Interviewer: What surface of the target does this binder cover?

Designer: The target is a bacterial AraC effector-binding domain-containing protein, and the site is a patch of aromatic side chains bordered largely by acidic ones. The 63-residue minibinder lays its first helix across it, with some contact from its second. All structures and changes in binding here are computed predictions, not measurements.

Interviewer: The target sequence is MEAGQPAAPPPQANELPAQPGDPFGEEVEFAERRILSIKGGAGWENGFEALRQAFETVQAGLAERKLTADGKPVVVYLRADDAGFDFEAGIPVAGAPETADAPADDRLGIRRTPSGRAVRFTHRGAFDTMDRTYDAMTNLLDEKRLDVGEVYVEEYQTDPLTTPQDQLRVFIYVFPK

The starting binder is SSRFRRRRLATRIRFLKKRILFVQFYMALTAGTASPEEQEQLRRKLRRLRRELRKAKREYEAA

Here is the predicted structure of the unmutated complex.
């Protein structure tokens, strides 16, 4: 067992092998995942609490439905406006029925993530430096003149609630058009 | 094209809002422990980000 500093983020089921160092602007194939998820919306000032509560609901649902987590928690950001944002918060699962229908409403249920060609970015550090990560992402996308869709994914490699706040590790995926 | 520029500006606006969210959250997390100097630095960052957001929104509307 290797005991060292966190290195390249651990692979998820849909990741390509990581190169040394944190990927920032790396093209990858993001495989579709089946996630136990809840849909929600939040104002920008209450967003963290809304996401925290959503994941508490998902965790309780895993236990209730006897589903096994099969990957890292994800937030799929669906759209945003001046008032806030809409999301799907979920955890990939193994053993979900192939024929399970996505709920018509926002309730907890099995949904599918986006899939296809993506660009992966890494945030390593504290919450207060997430703004620098998103700034660097925006600048790189502008420099490359890369047009991306409105949907993007955050994949939490470390538990944001229990990890020391300066040791977060998050993958961020955008999907070029 | 103006459609391409609008989509890039939409992305910039979306991520500026995420940046604001994280600064606000960190201010709340550290309200009891941050020095007055640290609190003021965070407030200055928040004001700058909000100014950038207003500029980006004006550019988006004009695009």
């Amino acid at each position: 067992m290797e005991a060292g500093q966190p290195a390249a983020p651990p692979p998820q089921a849909n990741e390509l092998p990581a190169q040394p160092g944190d990927p920032f602007g790396e093209e990858v194939e993001f495989a579709e995942r089946r996630i136990l998820s809840i849909k929600g919306g939040a104002g920008w000032e209450n967003g963290f609490e809304a996401l925290r509560q959503a994941f508490e609901t998902v965790q309780a649902g895993l236990a209730e439905r006897k589903l096994t987590a099969d990957g890292k928690p994800v937030v799929v950001y669906l759209r945003a406006d001046d008032a806030g944002f809409d999301f799907e918060a979920g955890i990939p699962v193994a053993g979900a029925p192939e024929t399970a229908d996505a709920p018509a409403d926002d309730r907890l249920g099995i949904r599918r993530t986006p899939s296809g060609r993506a660009v992966r970015f890494t945030h390593r550090g504290a919450f207060d430096t997430m703004d620098r990560t998103y700034d660097a992402m925006t600048n790189l996308l502008d420099e490359k003149r890369l047009d991306v869709g409105e949907v993007y994914v955050e994949e939490y490699q470390t538990d944001p609630l229990t990890t020391p706040q300066d040791q977060l590790r998050v993958f961020i995926y955008v999907f070029p058009k | 094209s103006s459609r391409f520029r609008r989509r890039r500006l939409a992305t910039r606006i979306r991520f500026l809002k995420k940046r604001i969210l994280f600064v606000q959250f960190y201010m709340a997390l550290t309200a009891g422990t941050a020095s007055p100097e640290e609190q003021e630095q965070l407030r200055r960052k928040l004001r700058r980000l909000r100014r950038e957001l207003r500029k980006a929104k004006r550019e988006y509307e004009a695009a």

Each candidate is compared with the template, the best design so far. What does R7Y+Y26H do?

Designer: Predicted affinity is lower. On the first helix, the binder's R7 forms a salt bridge with target D147, and its Y26 rests against target D128. The candidate cannot be placed reliably, so its contacts cannot tell us which substitution matters.

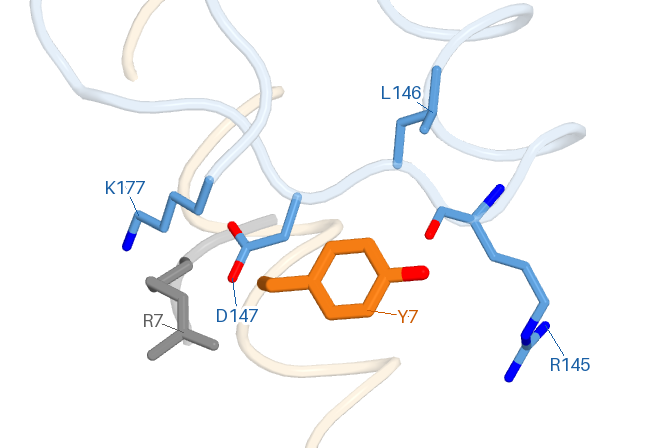
R7Y near target R145, D147 and K177, with the old side chain gray, the new one orange and target residues blue. These views use one predicted model apiece and draw its polar contacts as dashes; the description keeps to bonds found in a majority of the models.

Interviewer: And F15M+Y26H?

Designer: This also lowers predicted affinity. The binder's F15, midway along the first helix, nestles against target Y134, M137 and Y152. Flexible methionine may fit there less well than a flat ring, but the binding arrangement is uncertain, and Y26H could be responsible.

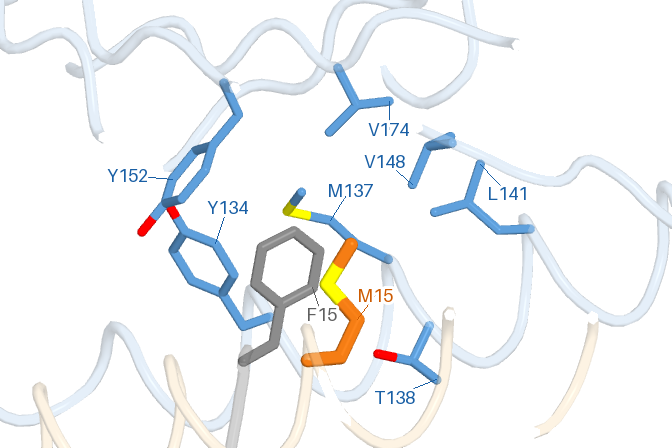
F15M beside target Y134, M137 and Y152.

Interviewer: What about F4L?

Designer: Predicted affinity is about the same, so the template stays. Near the binder's N-terminus, F4 lies against target R145, whereas leucine finds no lasting partner. That contact appears dispensable.

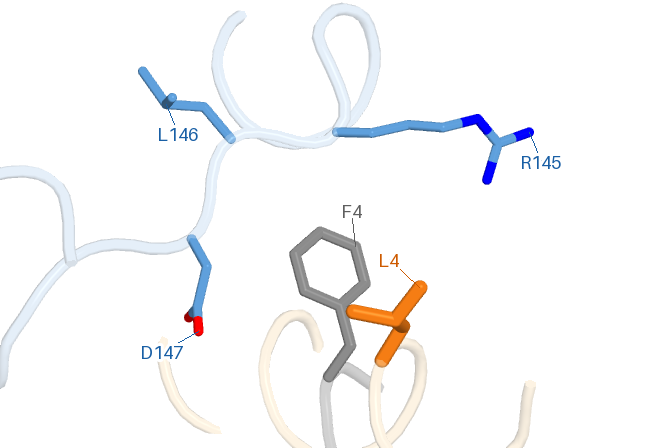
F4L with target R145, L146 and D147.

Interviewer: How does K17F fare?

Designer: Predicted affinity is higher, and this becomes the template. The binder's lysine touches target W44 and pairs with D82. Phenylalanine gives up the salt bridge and lies against W44, D81 and D82. A ring probably covers the tryptophan better than a slender lysine does.

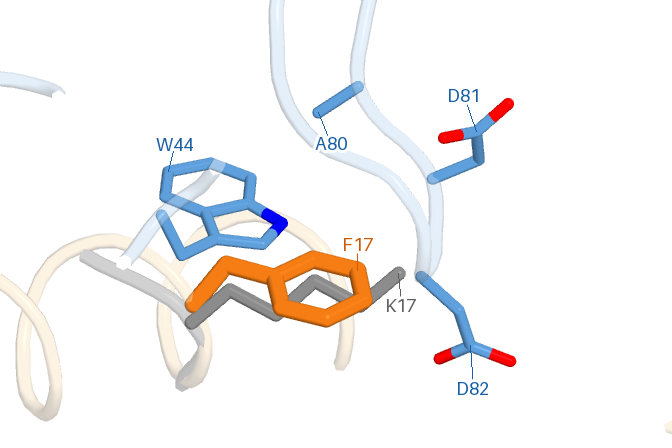
K17F next to target W44, D81 and D82.

Interviewer: What happens with R7K+K18H?

Designer: The pair has lower predicted affinity. Binder K7 preserves the salt bridge to target D147. Binder K18 reaches among target Y77, Y134 and Y152, hydrogen-bonding to Y77 and pairing with E154. Histidine instead hydrogen-bonds to Y134, Y152 and E154. Losing the charge pair may outweigh these bonds and others gained elsewhere, though this candidate isolates neither substitution.

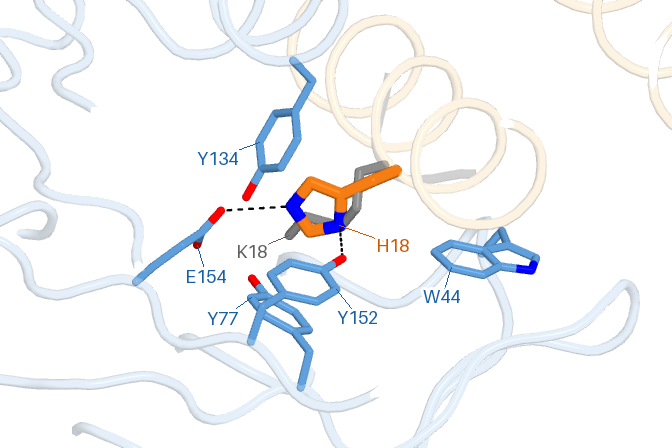
K18H among target Y77, Y134, Y152 and E154.

Interviewer: And R14H+F17I?

Designer: Predicted affinity is far lower. In the template, R14 leans on target E150 and Y152, while F17 covers target W44. Both replacements have less reach, but without a dependable model of the complex, the cause remains open.

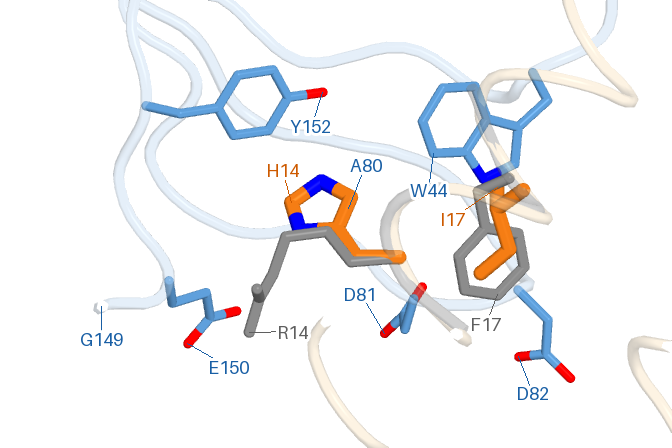
R14H and F17I with target W44, D82, E150 and Y152.

Interviewer: What comes of R8H+Q24K?

Designer: Higher predicted affinity, and both substitutions enter the template. At binder position 8, histidine trades a salt bridge with target D142 for close contact with T138 and D142. Farther along the helix, Q24 only grazes target W44, whereas lysine forms a salt bridge with E45. A positive charge plausibly suits that acidic edge, but either substitution could supply the gain.

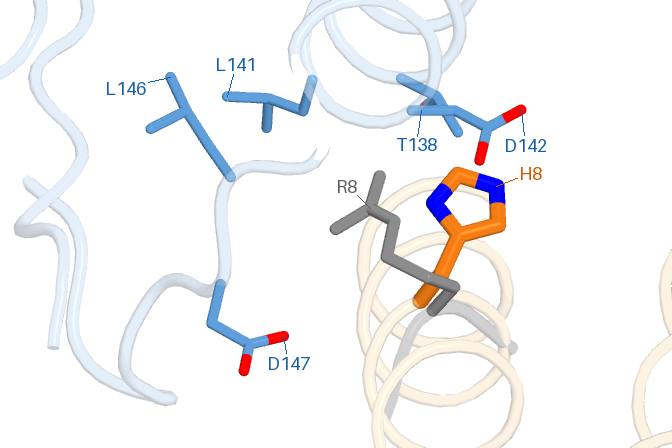
R8H beside target T138 and D142.

Interviewer: How about F4N?

Designer: It lowers predicted affinity. The binder's ring no longer meets target R145, and asparagine merely brushes D147. Binder H8 also shifts from target D142 to R145. Since leucine is tolerated in an earlier template, position 4 may prefer a nonpolar side chain.

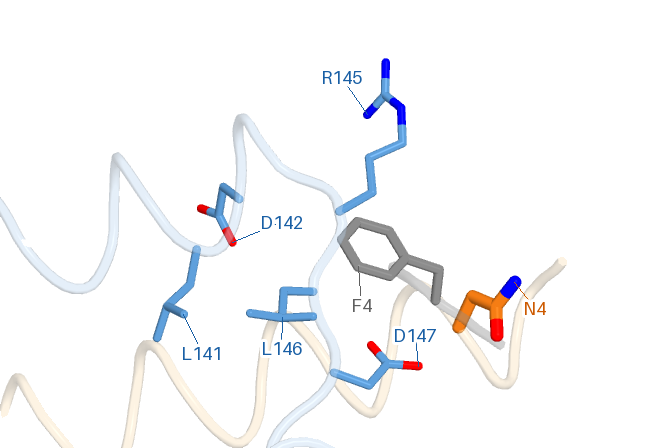
F4N near target D142, R145 and D147.

Interviewer: What does F15H give?

Designer: Much lower predicted affinity. Histidine still touches target Y134 and adds a hydrogen bond to T138, but loses M137 and Y152. Binder R14 also parts from target Y152. A polar ring seems poorly suited to this hydrophobic spot, even with a hydrogen bond.

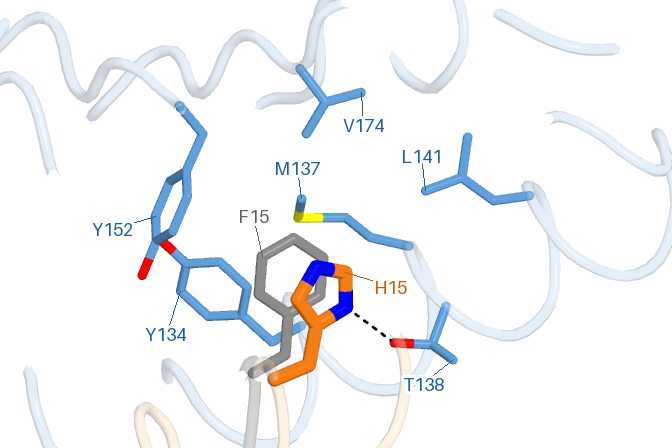
F15H with target Y134, M137, T138 and Y152.

Interviewer: And K18H by itself?

Designer: Predicted affinity falls sharply. Histidine contacts target Y77 and Y152 and hydrogen-bonds to the latter, but the E154 salt bridge, Y77 hydrogen bond and Y134 contact disappear. With the substitution isolated, the likely lesson is that lysine's long chain fits between the tyrosines and delivers its charge to the glutamate.

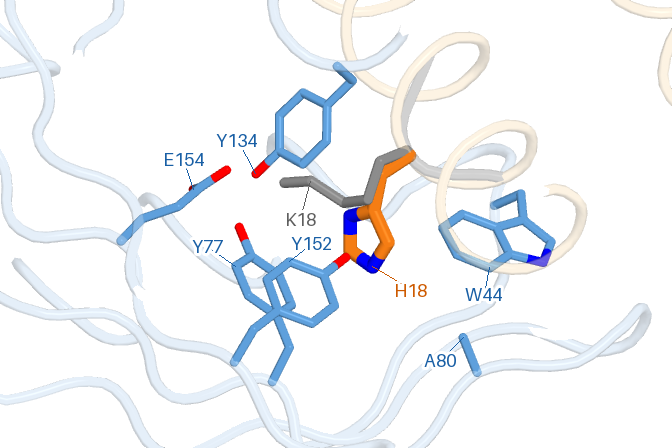
K18H surrounded by target Y77, Y134, Y152 and E154.

Interviewer: What about F22H?

Designer: Here predicted affinity is higher, making this the template. Histidine keeps phenylalanine's contacts with target F127, M130 and Y134 and adds a hydrogen bond to E154. It apparently fills the same space while satisfying a nearby acid. Elsewhere, binder F4 gains target L146 and binder F25 gains target G47 and L51, which may help, while binder K45 loses target D131.

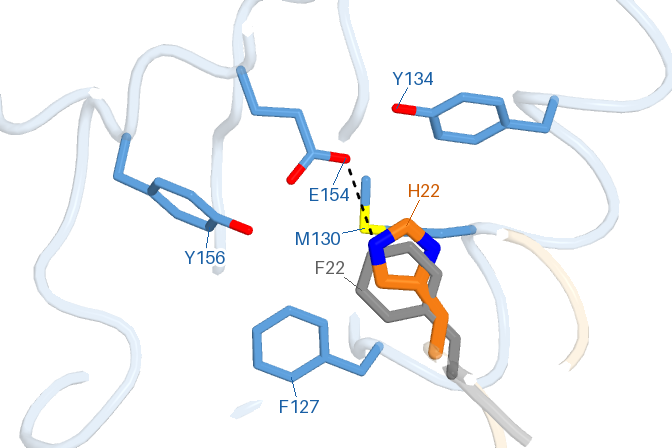
F22H beside target F127, M130, Y134 and E154.

Interviewer: How does R14E compare?

Designer: Its predicted affinity is lower. The binder's arginine lies along target E150 and Y152. Glutamate loses both contacts and puts a negative charge near E150, so repulsion and lost packing are both plausible causes.

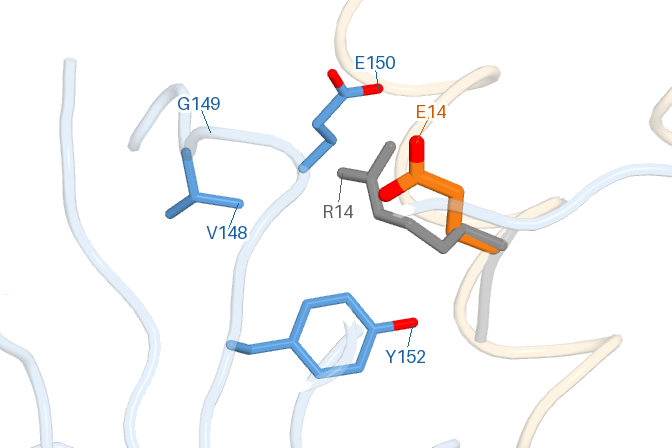
R14E near target E150 and Y152.

Interviewer: And F15A?

Designer: Predicted affinity goes down. Alanine retains target Y134 but cannot reach M137 or Y152, and binder K18 loses its bonds to target Y77 and E154. The large ring may therefore both fill space and help position the lysine a turn away.

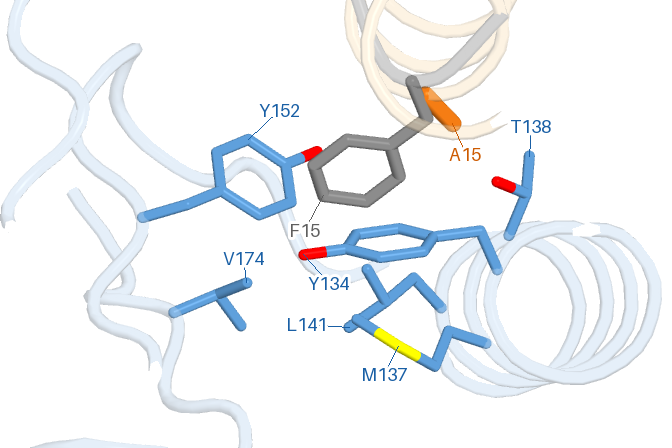
F15A facing target Y134, M137 and Y152.

Interviewer: What does Q41Y do?

Designer: It leaves predicted affinity essentially unchanged and is not kept. Neither side chain at this position on the binder's second helix touches the target consistently, which probably explains the indifference.

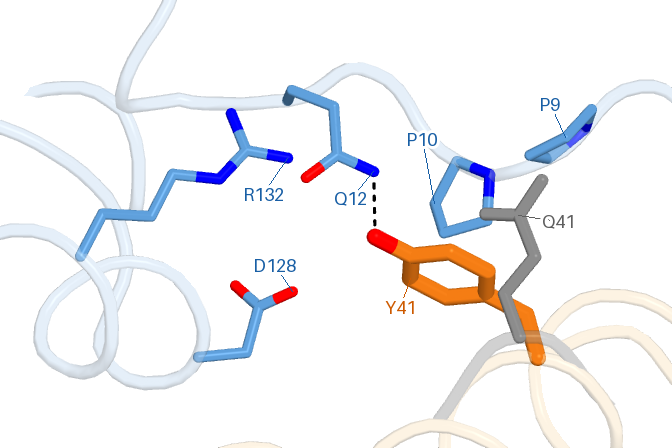
Q41Y with target P10, Q12, D128 and R132.

Interviewer: What about F25I+K57Q?

Designer: Predicted affinity holds roughly level, and the template stands. Isoleucine keeps the ring's contacts with target F48 and F127 but loses G47 and L51. On the binder's second helix, glutamine turns a salt bridge with target D82 into a hydrogen bond, while binder K45 regains its bridge to target D131. The losses may be minor, or offset.

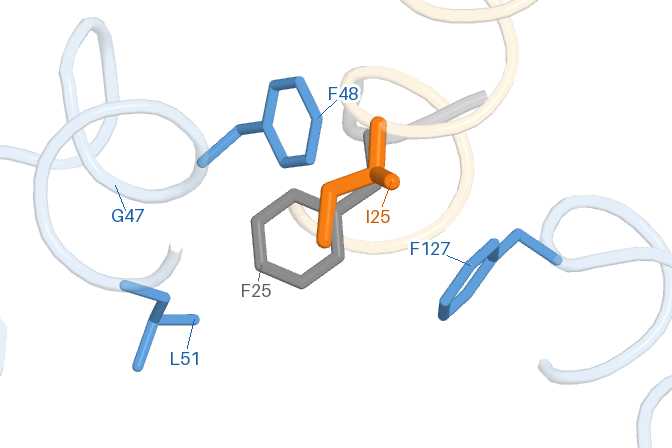
F25I alongside target G47, F48, L51 and F127.

Interviewer: And R19L?

Designer: That gives lower predicted affinity. The binder's arginine forms salt bridges with target D131 and D135, hydrogen-bonds to the D131 backbone and touches Y134. Leucine sits against M130, D131 and Y134 but offers these acids no polar partner, which likely accounts for the drop.

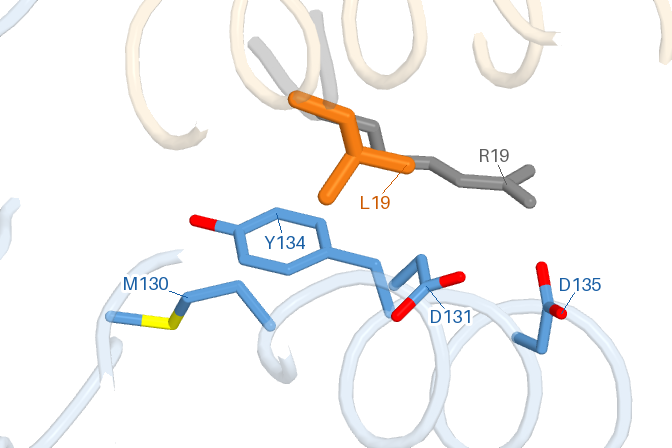
R19L next to target M130, D131, Y134 and D135.

Interviewer: Which design is best overall?

Designer: The one carrying R8H+K17F+F22H+Q24K. Its predicted affinity is far higher than the starting binder's, and its interface is modelled with confidence.

Its sequence is SSRFRRRHLATRIRFLFKRILHVKFYMALTAGTASPEEQEQLRRKLRRLRRELRKAKREYEAA

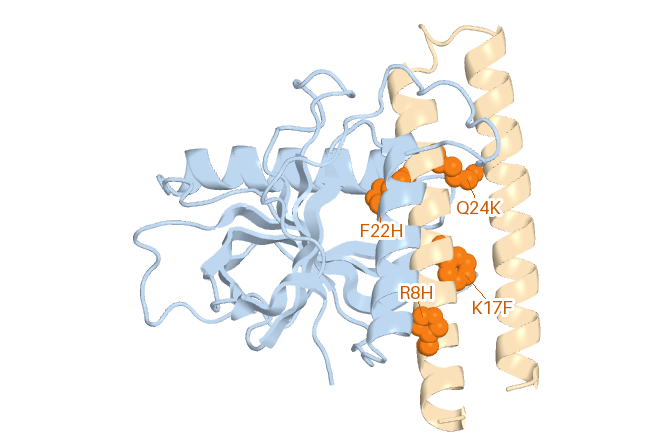
The whole final complex, with the target pale blue, the binder pale orange and side chains that differ from the start as orange spheres.

Interviewer: So what does this target want from a binder?

Designer: The predictions favor a helix that covers the aromatic surface with rings and meets the acids with positive charges or hydrogen bonds. At the centre, they favor binder F15 against target Y134, M137 and Y152, and binder K18 reaching target E154. Binder position 17 suits a hydrophobic ring beside target W44, and position 22 a ring that can also hydrogen-bond to E154. Around these, binder R14 belongs near target E150, and binder R19 near target D131 and D135. The binder's H8 and K24 are supported only as a pair, and keeping its Y26 is prudent, though never examined alone.

The predictions disfavor a small or polar residue at binder position 15, histidine at 18, an acid at 14, leucine at 19 and asparagine at 4, while positions 25, 41 and 57 show some latitude. A new hydrogen bond appears most useful when the side chain also preserves its existing packing and charge pairs.